# Nanobody changes against an ArnR1-like winged helix-turn-helix protein

The nanobody covers a surface made of a helix, neighbouring strands and their loops, where hydrophobic and aromatic side chains lie among lysines. The target is an ArnR1-like winged helix-turn-helix domain-containing protein from unclassified Nitrososphaerota.

Target sequence: MKSVFANRKKRSRDEIIASILFTAKQGTSKTGIMYANYLSFSQLNKYLIFGVKSKIIYLNGDGKYFTTPKGLEYLKCFEEVHNIENSAVAKRKLLDEILAGEDYT

Starting nanobody: QVQLQESGGGLVQAGGSLRLSCAASGSSISDSVVGWYRQAPGKQREFVAISAGDITEYAGSVKGRFTISRDNAKNTVYLQMNSLEPEDTAVYYCNVWDPAGDYWGQGTQVTVSA

A model of the two together, with the target as the first chain:
């Protein structure tokens, strides 16, 4: 029986937003965000519009994007959620290993 | 500290046009994010339009009919509203923000009669 739980993970919207906010912490250009986050121009524009509307990212007069205090709060909360999820995954893996009794070194 | 004063609201027949103005005082808005929001009676405030640098975005319900613009020399934000519908009836709020602060006007009433 093939596993329907094969390790496939695509980036969630929250992961992409968090990555953009992380990139812009010290200020960066639109191109800098696009390159660092592997986004097309169209994808990036959609995320930046959302970010500006939500007041989590700010665009200054020089064309640089900066993560706002609200954006830093989002990023902090995202990191906490991510850590909890990673711990849950690690515990599930441990449960499987205990019951299987095998370790494929 | 930025203070915002909206004007240009009023009563208009369906299909008509209005231009809202939002005069800012206290500080320049040239580096600020500017936007328009609206709130109809009994409804939540909703996004209408936003402008920041090369970013401009509209709510789907107003796209093609409304145009946000600004005149940095006059420190003023505009909303040109064409082809108005009764569903556009609301109090319209100007919003200006940057890292230093988030400022809102008191609102201007727009009423579109059938």
């Amino acid at each position: 029986m093939k596993s329907v739980f094969a390790n496939r993970k695509k980036r969630s919207r929250d992961e992409i937003i968090a990555s953009i906010l992380f990139t812009a912490k010290q200020g960066t250009s639109k191109t800098g965000i696009m390159y660092a986050n592997y986004l097309s121009f169209s994808q990036l524009n959609k995320y930046l519009i959302f970010g500006v509307k939500s007041k989590i990212i700010y665009l200054n007069g020089d064309g640089k994007y900066f993560t706002t205090p609200k954006g830093l709060e989002y990023l902090k909360c995202f990191e906490e959620v991510h850590n909890i999820e990673n711990s849950a995954v690690a515990k599930r893996k441990l449960l499987d290993e205990i019951l299987a009794g095998e370790d494929y070194t | 500290q930025v203070q915002l004063q909206e004007s240009g609201g009023g009563l208009v027949q369906a299909g008509g046009s209005l231009r809202l103005s939002c005069a800012a005082s206290g500080s320049s808005i040239s580096d600020s994010v500017v936007g328009w929001y609206r709130q109809a009676p009994g409804k939540q405030r909703e996004f209408v339009a936003i402008s920041a640098g090369d970013i401009t975005e509209y709510a789907g319900s107003v796209k093609g009919r409304f145009t946000i613009s600004r005149d940095n020399a006059k420190n003023t934000v505009y909303l040109q509203m064409n082809s108005l519908e009764p569903e556009d009836t609301a109090v319209y709020y100007c919003n200006v923000w940057d890292p230093a602060g988030d400022y809102w006007g008191q609102g201007t009433q727009v009423t579109v009669s059938a």

Structures and outcomes here all come from computer prediction, with nothing measured at the bench. Numbering is sequential along each chain, without an antibody scheme. Each candidate is made from the best design so far, called the reference, and compared with it. All changes are in the nanobody, and target residues are labelled as such.

## p.Asp31Ala + p.Trp97Phe

Asp31 in CDR1 hydrogen-bonds through backbone atoms with target Tyr58 and Gly61. Trp97 in CDR3 lies against target Val52, Lys55, Tyr58 and Thr68.

The candidate ranks far worse, with no reliable binding pose. Phenylalanine may be too small to span the patch that tryptophan covers, although Ala31 could contribute.

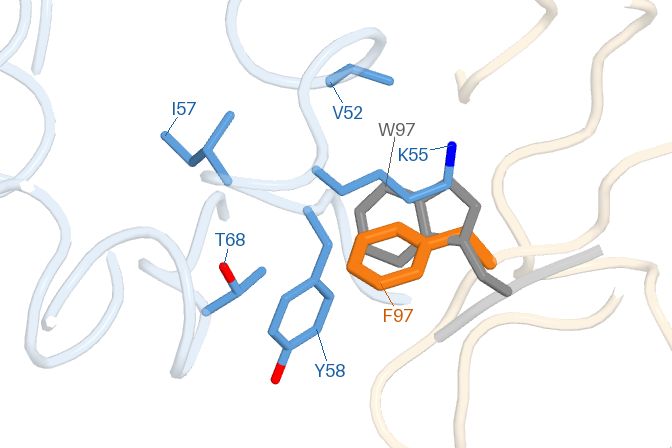
Close-up of p.Trp97Phe with target Val52, Lys55, Tyr58 and Thr68, showing the old side chain in gray, the new in orange and the target in blue. The close-ups each come from a single predicted structure, whose polar contacts are dashed; some don't hold up in repeat predictions, and the text doesn't count them.

## p.Glu57Val + p.Trp97Glu

Glu57 in CDR2 rests against Ile49 on the target helix, while Trp97 bridges that helix and target Tyr58.

The result is a large predicted loss, and the nanobody cannot be placed with confidence. Glu97 would put a charge on a mostly nonpolar patch, and Val57 removes an acid from a lysine-rich face.

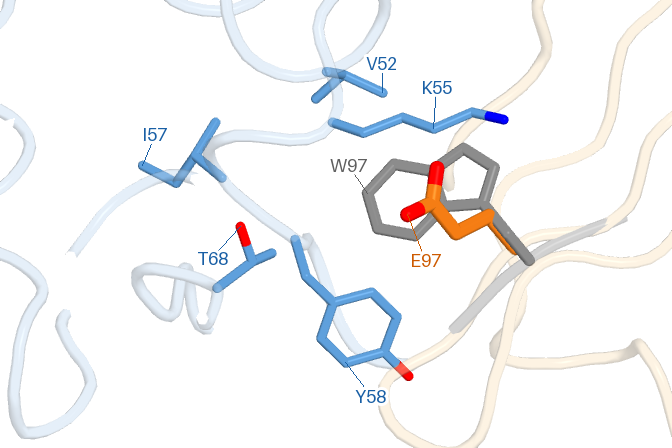
p.Trp97Glu, laid onto the reference pose, with target Val52, Lys55, Tyr58 and Thr68.

## p.Ser30Arg + p.Glu57Asp

Ser30 in CDR1 has no steady contact, and Glu57 touches target Ile49.

This pair ranks better. Arg30 only grazes target Gly61, whereas Asp57 keeps the Ile49 contact and adds a salt bridge to target Lys53. The shorter acid may position its charge better, though neither change is tested alone. Both carry forward into the new reference.

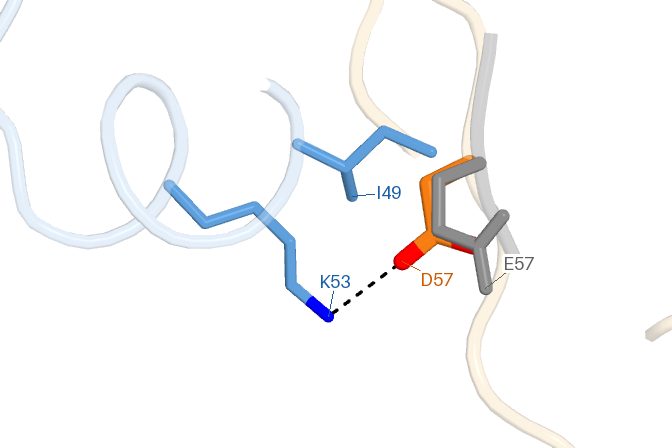
p.Glu57Asp beside target Ile49 and Lys53.

## p.Val33Ala + p.Asn95Arg

Val33 in CDR1 sits against target Val52 and Tyr58. Asn95 in CDR3 lightly touches target Lys55.

The candidate comes out far behind in the prediction and has no dependable pose. Alanine could leave a gap, and arginine would bring bulk and positive charge close to a lysine.

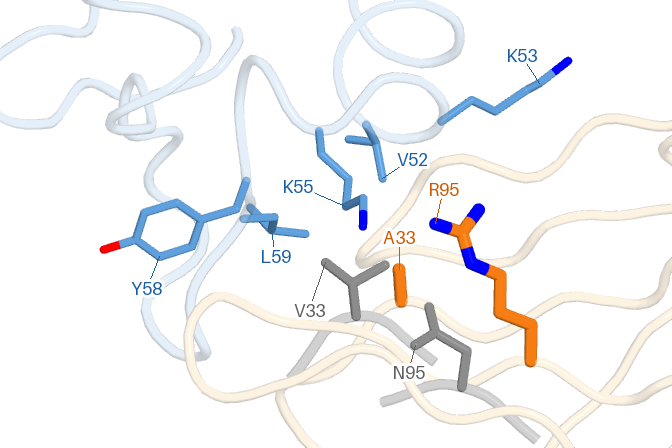
p.Val33Ala + p.Asn95Arg with target Val52, Lys55 and Tyr58.

## p.Ala52Ile + p.Asp102Asn

Ala52 in CDR2 contacts target Leu59. Asp102 in CDR3 lies along target Lys55 and forms a salt bridge with it.

Predicted binding is much worse, and the arrangement of the complex becomes uncertain. Asparagine keeps roughly aspartate's shape but lacks the charge for that bridge. Isoleucine may also crowd a space that suits alanine.

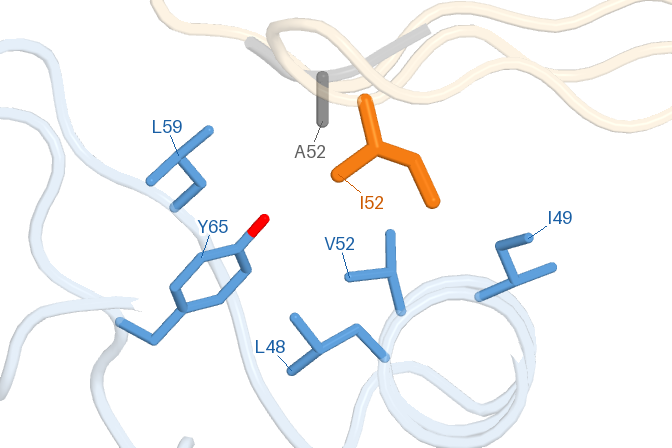
p.Ala52Ile near target Val52, Leu59 and Tyr65.

## p.Asp57Trp + p.Asp102Trp

Asp57 touches target Ile49 and pairs with target Lys53, while Asp102 pairs with target Lys55.

With both replaced, the design ranks far lower and yields no trustworthy pose. Large neutral rings cannot form either salt bridge, so lost charge pairing is a plausible cause, as is crowding.

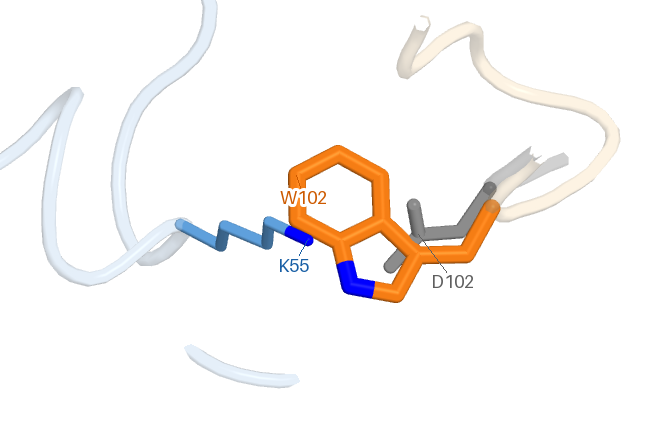
p.Asp102Trp, laid onto the reference pose, beside target Lys55.

## p.Asp31Ser + p.Ser32Thr

Asp31 hydrogen-bonds with target Tyr58 and Gly61 and touches target Asn60. Its CDR1 neighbour Ser32 brushes Tyr58.

The ranking is about the same, so the reference stays. Ser31 keeps only the backbone bond to Tyr58, Thr32 has no steady contact, and Ala52 loses target Leu59. A backbone bond needs no particular side chain, which may explain the tolerance. It also points toward Phe97 as the main problem in the first candidate.

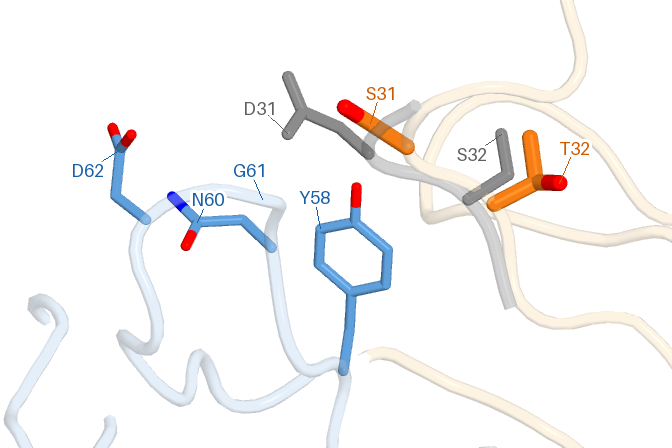
p.Asp31Ser + p.Ser32Thr with target Tyr58, Asn60 and Gly61.

## p.Ile55Tyr + p.Asn95Tyr

Ile55 in CDR2 nestles among target Leu48, Ile49, Leu59 and Tyr65. Asn95 makes slight contact with target Lys55.

A large predicted loss follows, with no convincing pose. A long, rigid tyrosine may not fit the hydrophobic hollow around Ile55, and it could be too bulky at position 95, as arginine may have been.

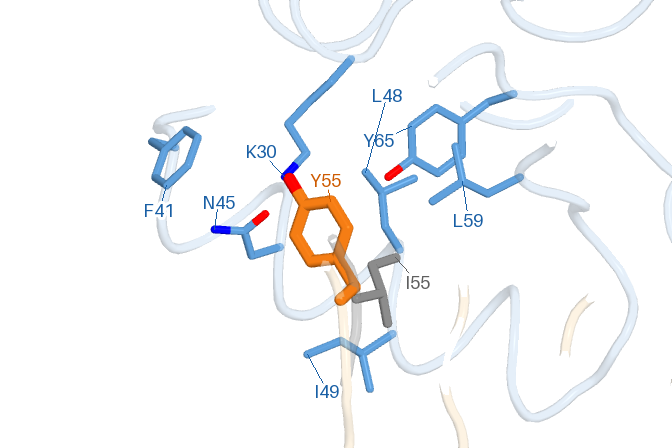
p.Ile55Tyr, laid onto the reference pose, with target Leu48, Ile49, Leu59 and Tyr65.

## p.Asp31Asn + p.Trp97Glu

Asp31 meets target Tyr58, Asn60 and Gly61, and Trp97 covers target Val52, Lys55, Tyr58 and Thr68.

This candidate ranks much worse and lacks a reliable pose. Since position 31 tolerated serine, and Glu97 has now accompanied two large losses, removing the tryptophan is the likelier cause.

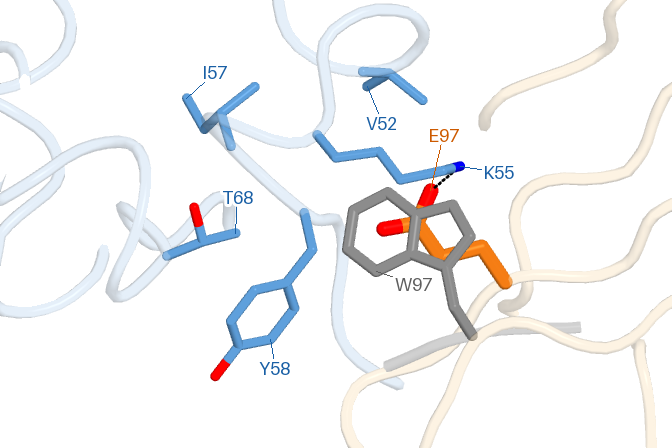
p.Trp97Glu with target Val52, Lys55, Tyr58 and Thr68.

## p.Ile50Asn + p.Asp98Met

Ile50 in CDR2 presses against target Val52 and Lys53. Asp98 in CDR3 touches target Tyr58.

The design is predicted to bind far worse, and its placement is unresolved. Polar asparagine probably makes a poor partner for valine and the hydrocarbon stem of lysine. Met98 may share responsibility.

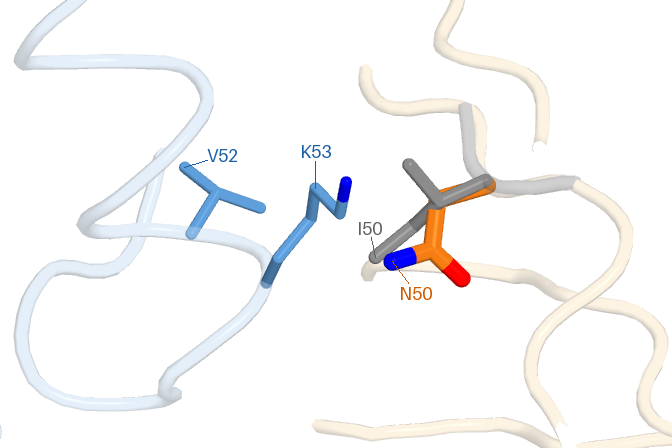
p.Ile50Asn, laid onto the reference pose, beside target Val52 and Lys53.

## p.Arg30Ile + p.Pro99Thr

Arg30 skims target Gly61, and Pro99 in CDR3 rests on the target's Tyr58.

The pair ranks worse. Ile30 and Thr99 touch the same partners as before, so the contacts do not explain the drop. Proline's ring may help hold CDR3 in shape, but the effect of Ile30 cannot be separated.

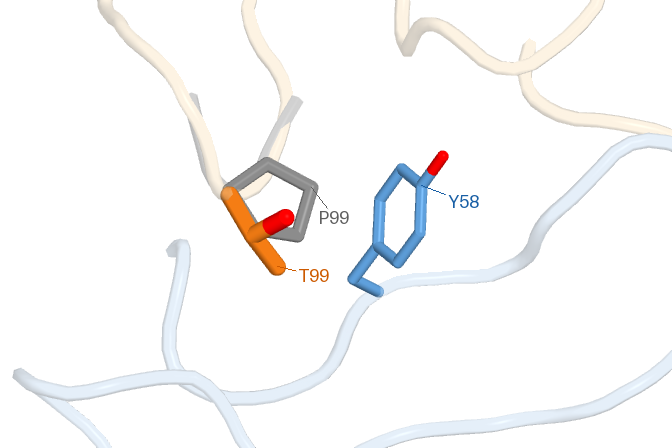
p.Pro99Thr beside target Tyr58.

## p.Arg30Tyr + p.Val33Leu

Arg30 has only its light contact with target Gly61. Val33 lies against target Val52 and Tyr58.

The prediction is essentially level, and neither change is kept. Tyr30 rests against Gly61 and hydrogen-bonds to its backbone and to target Asp62. Leu33 keeps Val52 but trades Tyr58 for target Lys55. Ile55 gains contact with Val52, while Ile50 and Trp97 lose it, and Asp54 loses its salt bridge to target Lys30. These gains and losses may cancel.

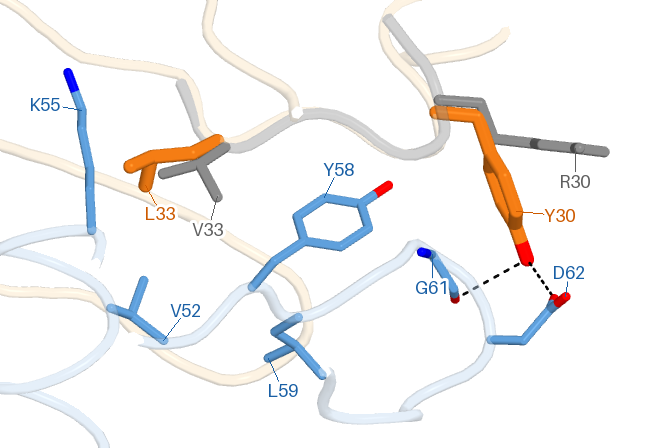
p.Arg30Tyr + p.Val33Leu with target Val52, Lys55, Tyr58, Gly61 and Asp62.

## p.Asp54Glu + p.Gly101Ala

Asp54 in CDR2 forms a salt bridge with target Lys30. Gly101 in CDR3 has no steady contact.

Here the candidate comes out ahead in the prediction and becomes the reference, carrying both changes. Glu54 keeps the bridge and adds a hydrogen bond to target Tyr65, probably through its longer reach. Ile55 also gains contact with target Val52. Ala101 makes no steady contact but could stiffen its loop, so the credit remains open.

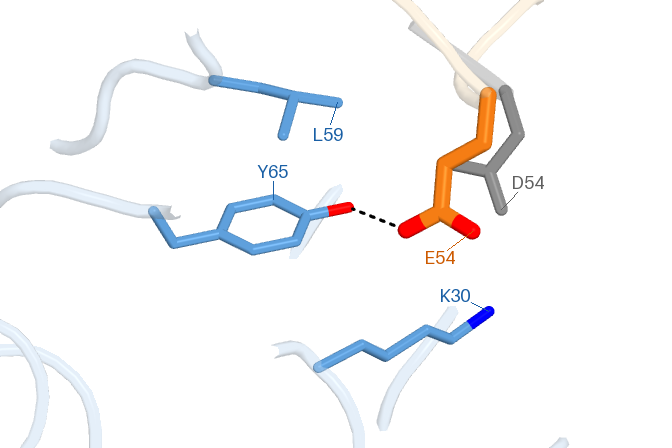
p.Asp54Glu with target Lys30, Leu59 and Tyr65.

## p.Ile55Glu + p.Trp97Ile

Ile55 now contacts target Leu48, Val52, Leu59 and Tyr65. Trp97 still spans target Val52, Lys55, Tyr58 and Thr68.

The ranking falls far lower, with no well-defined pose. Glu55 would bury a charge among hydrophobic residues, and Ile97, though nonpolar, lacks tryptophan's broad face. Either could be enough.

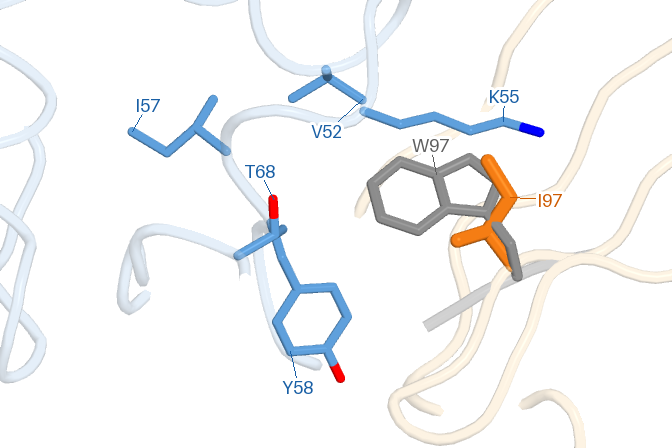
p.Trp97Ile, laid onto the reference pose, with target Val52, Lys55, Tyr58 and Thr68.

## p.Glu54Pro + p.Pro99Val

Glu54 links target Lys30 and Tyr65, while Pro99 lies on target Tyr58.

This is a large predicted loss. Pro54 gives up both polar interactions and touches target Leu59, which Ile55 no longer reaches. Val99 still meets Tyr58. Adding proline to one loop and removing it from another may disturb the shape of both.

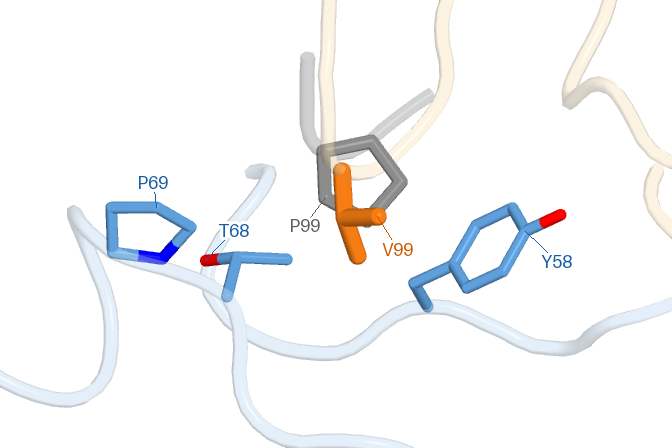
p.Pro99Val with target Tyr58, Thr68 and Pro69.

## p.Val33Thr + p.Glu54Asp

Val33 contacts target Val52 and Tyr58, and Glu54 bonds with target Lys30 and Tyr65.

The candidate ranks about even with the reference and is not carried forward. Thr33 only brushes valine's former partners, Asp54 grazes target Leu59 and Tyr65, and Ile55 loses Val52. The thinner contacts do not explain the steady ranking. Threonine's valine-like shape may suffice, and the result cautions against crediting Glu54 alone for the earlier gain.

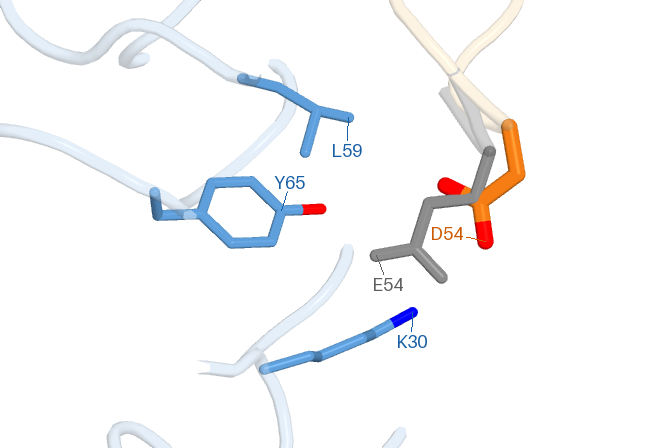
p.Glu54Asp with target Lys30, Leu59 and Tyr65.

## p.Arg30Lys + p.Gly53Ala

In the current reference, Arg30 forms a salt bridge with target Asp62. Gly53 in CDR2 just reaches target Leu59.

No clear predicted difference emerges, and the reference stands. The nanobody's new Lys30 only skims target Gly61, while Ala53 fits against Leu59 and Gly61. Glu54 loses its bridge to the target's Lys30, and Ile55 loses target Val52. The added methyl group's packing may offset these losses.

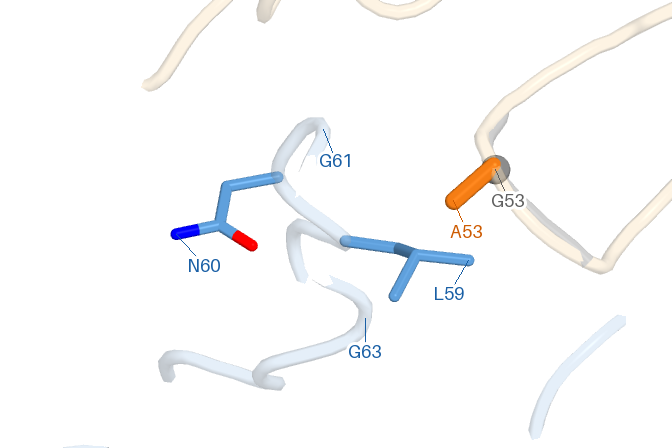
p.Gly53Ala with target Leu59, Asn60 and Gly61.

## The resulting design

The best design carries p.Ser30Arg + p.Asp54Glu + p.Glu57Asp + p.Gly101Ala. It ranks far better than the start, and its predicted interface is moderately confident.

Final nanobody: QVQLQESGGGLVQAGGSLRLSCAASGSSIRDSVVGWYRQAPGKQREFVAISAGEITDYAGSVKGRFTISRDNAKNTVYLQMNSLEPEDTAVYYCNVWDPAADYWGQGTQVTVSA

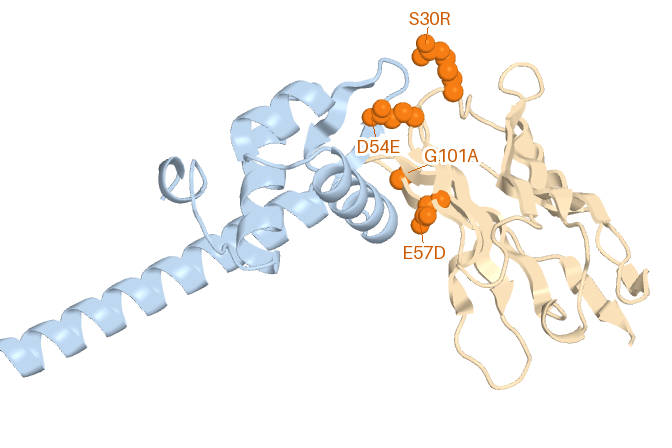
The whole final complex, with the target in pale blue, the nanobody in pale orange and side chains that differ from the start as orange spheres.

## What this target wants from a binder

Changes always came in pairs, so the preferences of single positions are inferences.

The predictions favor a well-fitted hydrophobic centre. Trp97 offers a broad aromatic face to target Val52, Lys55, Tyr58 and Thr68, and every candidate replacing it ranks far lower. Compact, branched Ile55 suits the hollow at target Leu48, Val52, Leu59 and Tyr65. Ile50 and framework Phe47 cover target Lys53, Pro99 rests on target Tyr58, and position 33 accepts medium-sized valine, leucine or threonine.

Around that centre, the predictions favor acids facing the target's lysines: Asp57 for Lys53, Asp102 for Lys55, and glutamate or aspartate at position 54 near Lys30, although that last bridge can lapse without a clear cost. CDR1's edge is more forgiving, with arginine, lysine or tyrosine at position 30 and aspartate or serine at 31 ranking similarly.

The changes to avoid, judging by the predictions, are replacing Trp97 or Pro99, putting polar or oversized side chains at the isoleucines, removing the acids at 54, 57 or 102, and adding bulk at Ala52 or Asn95.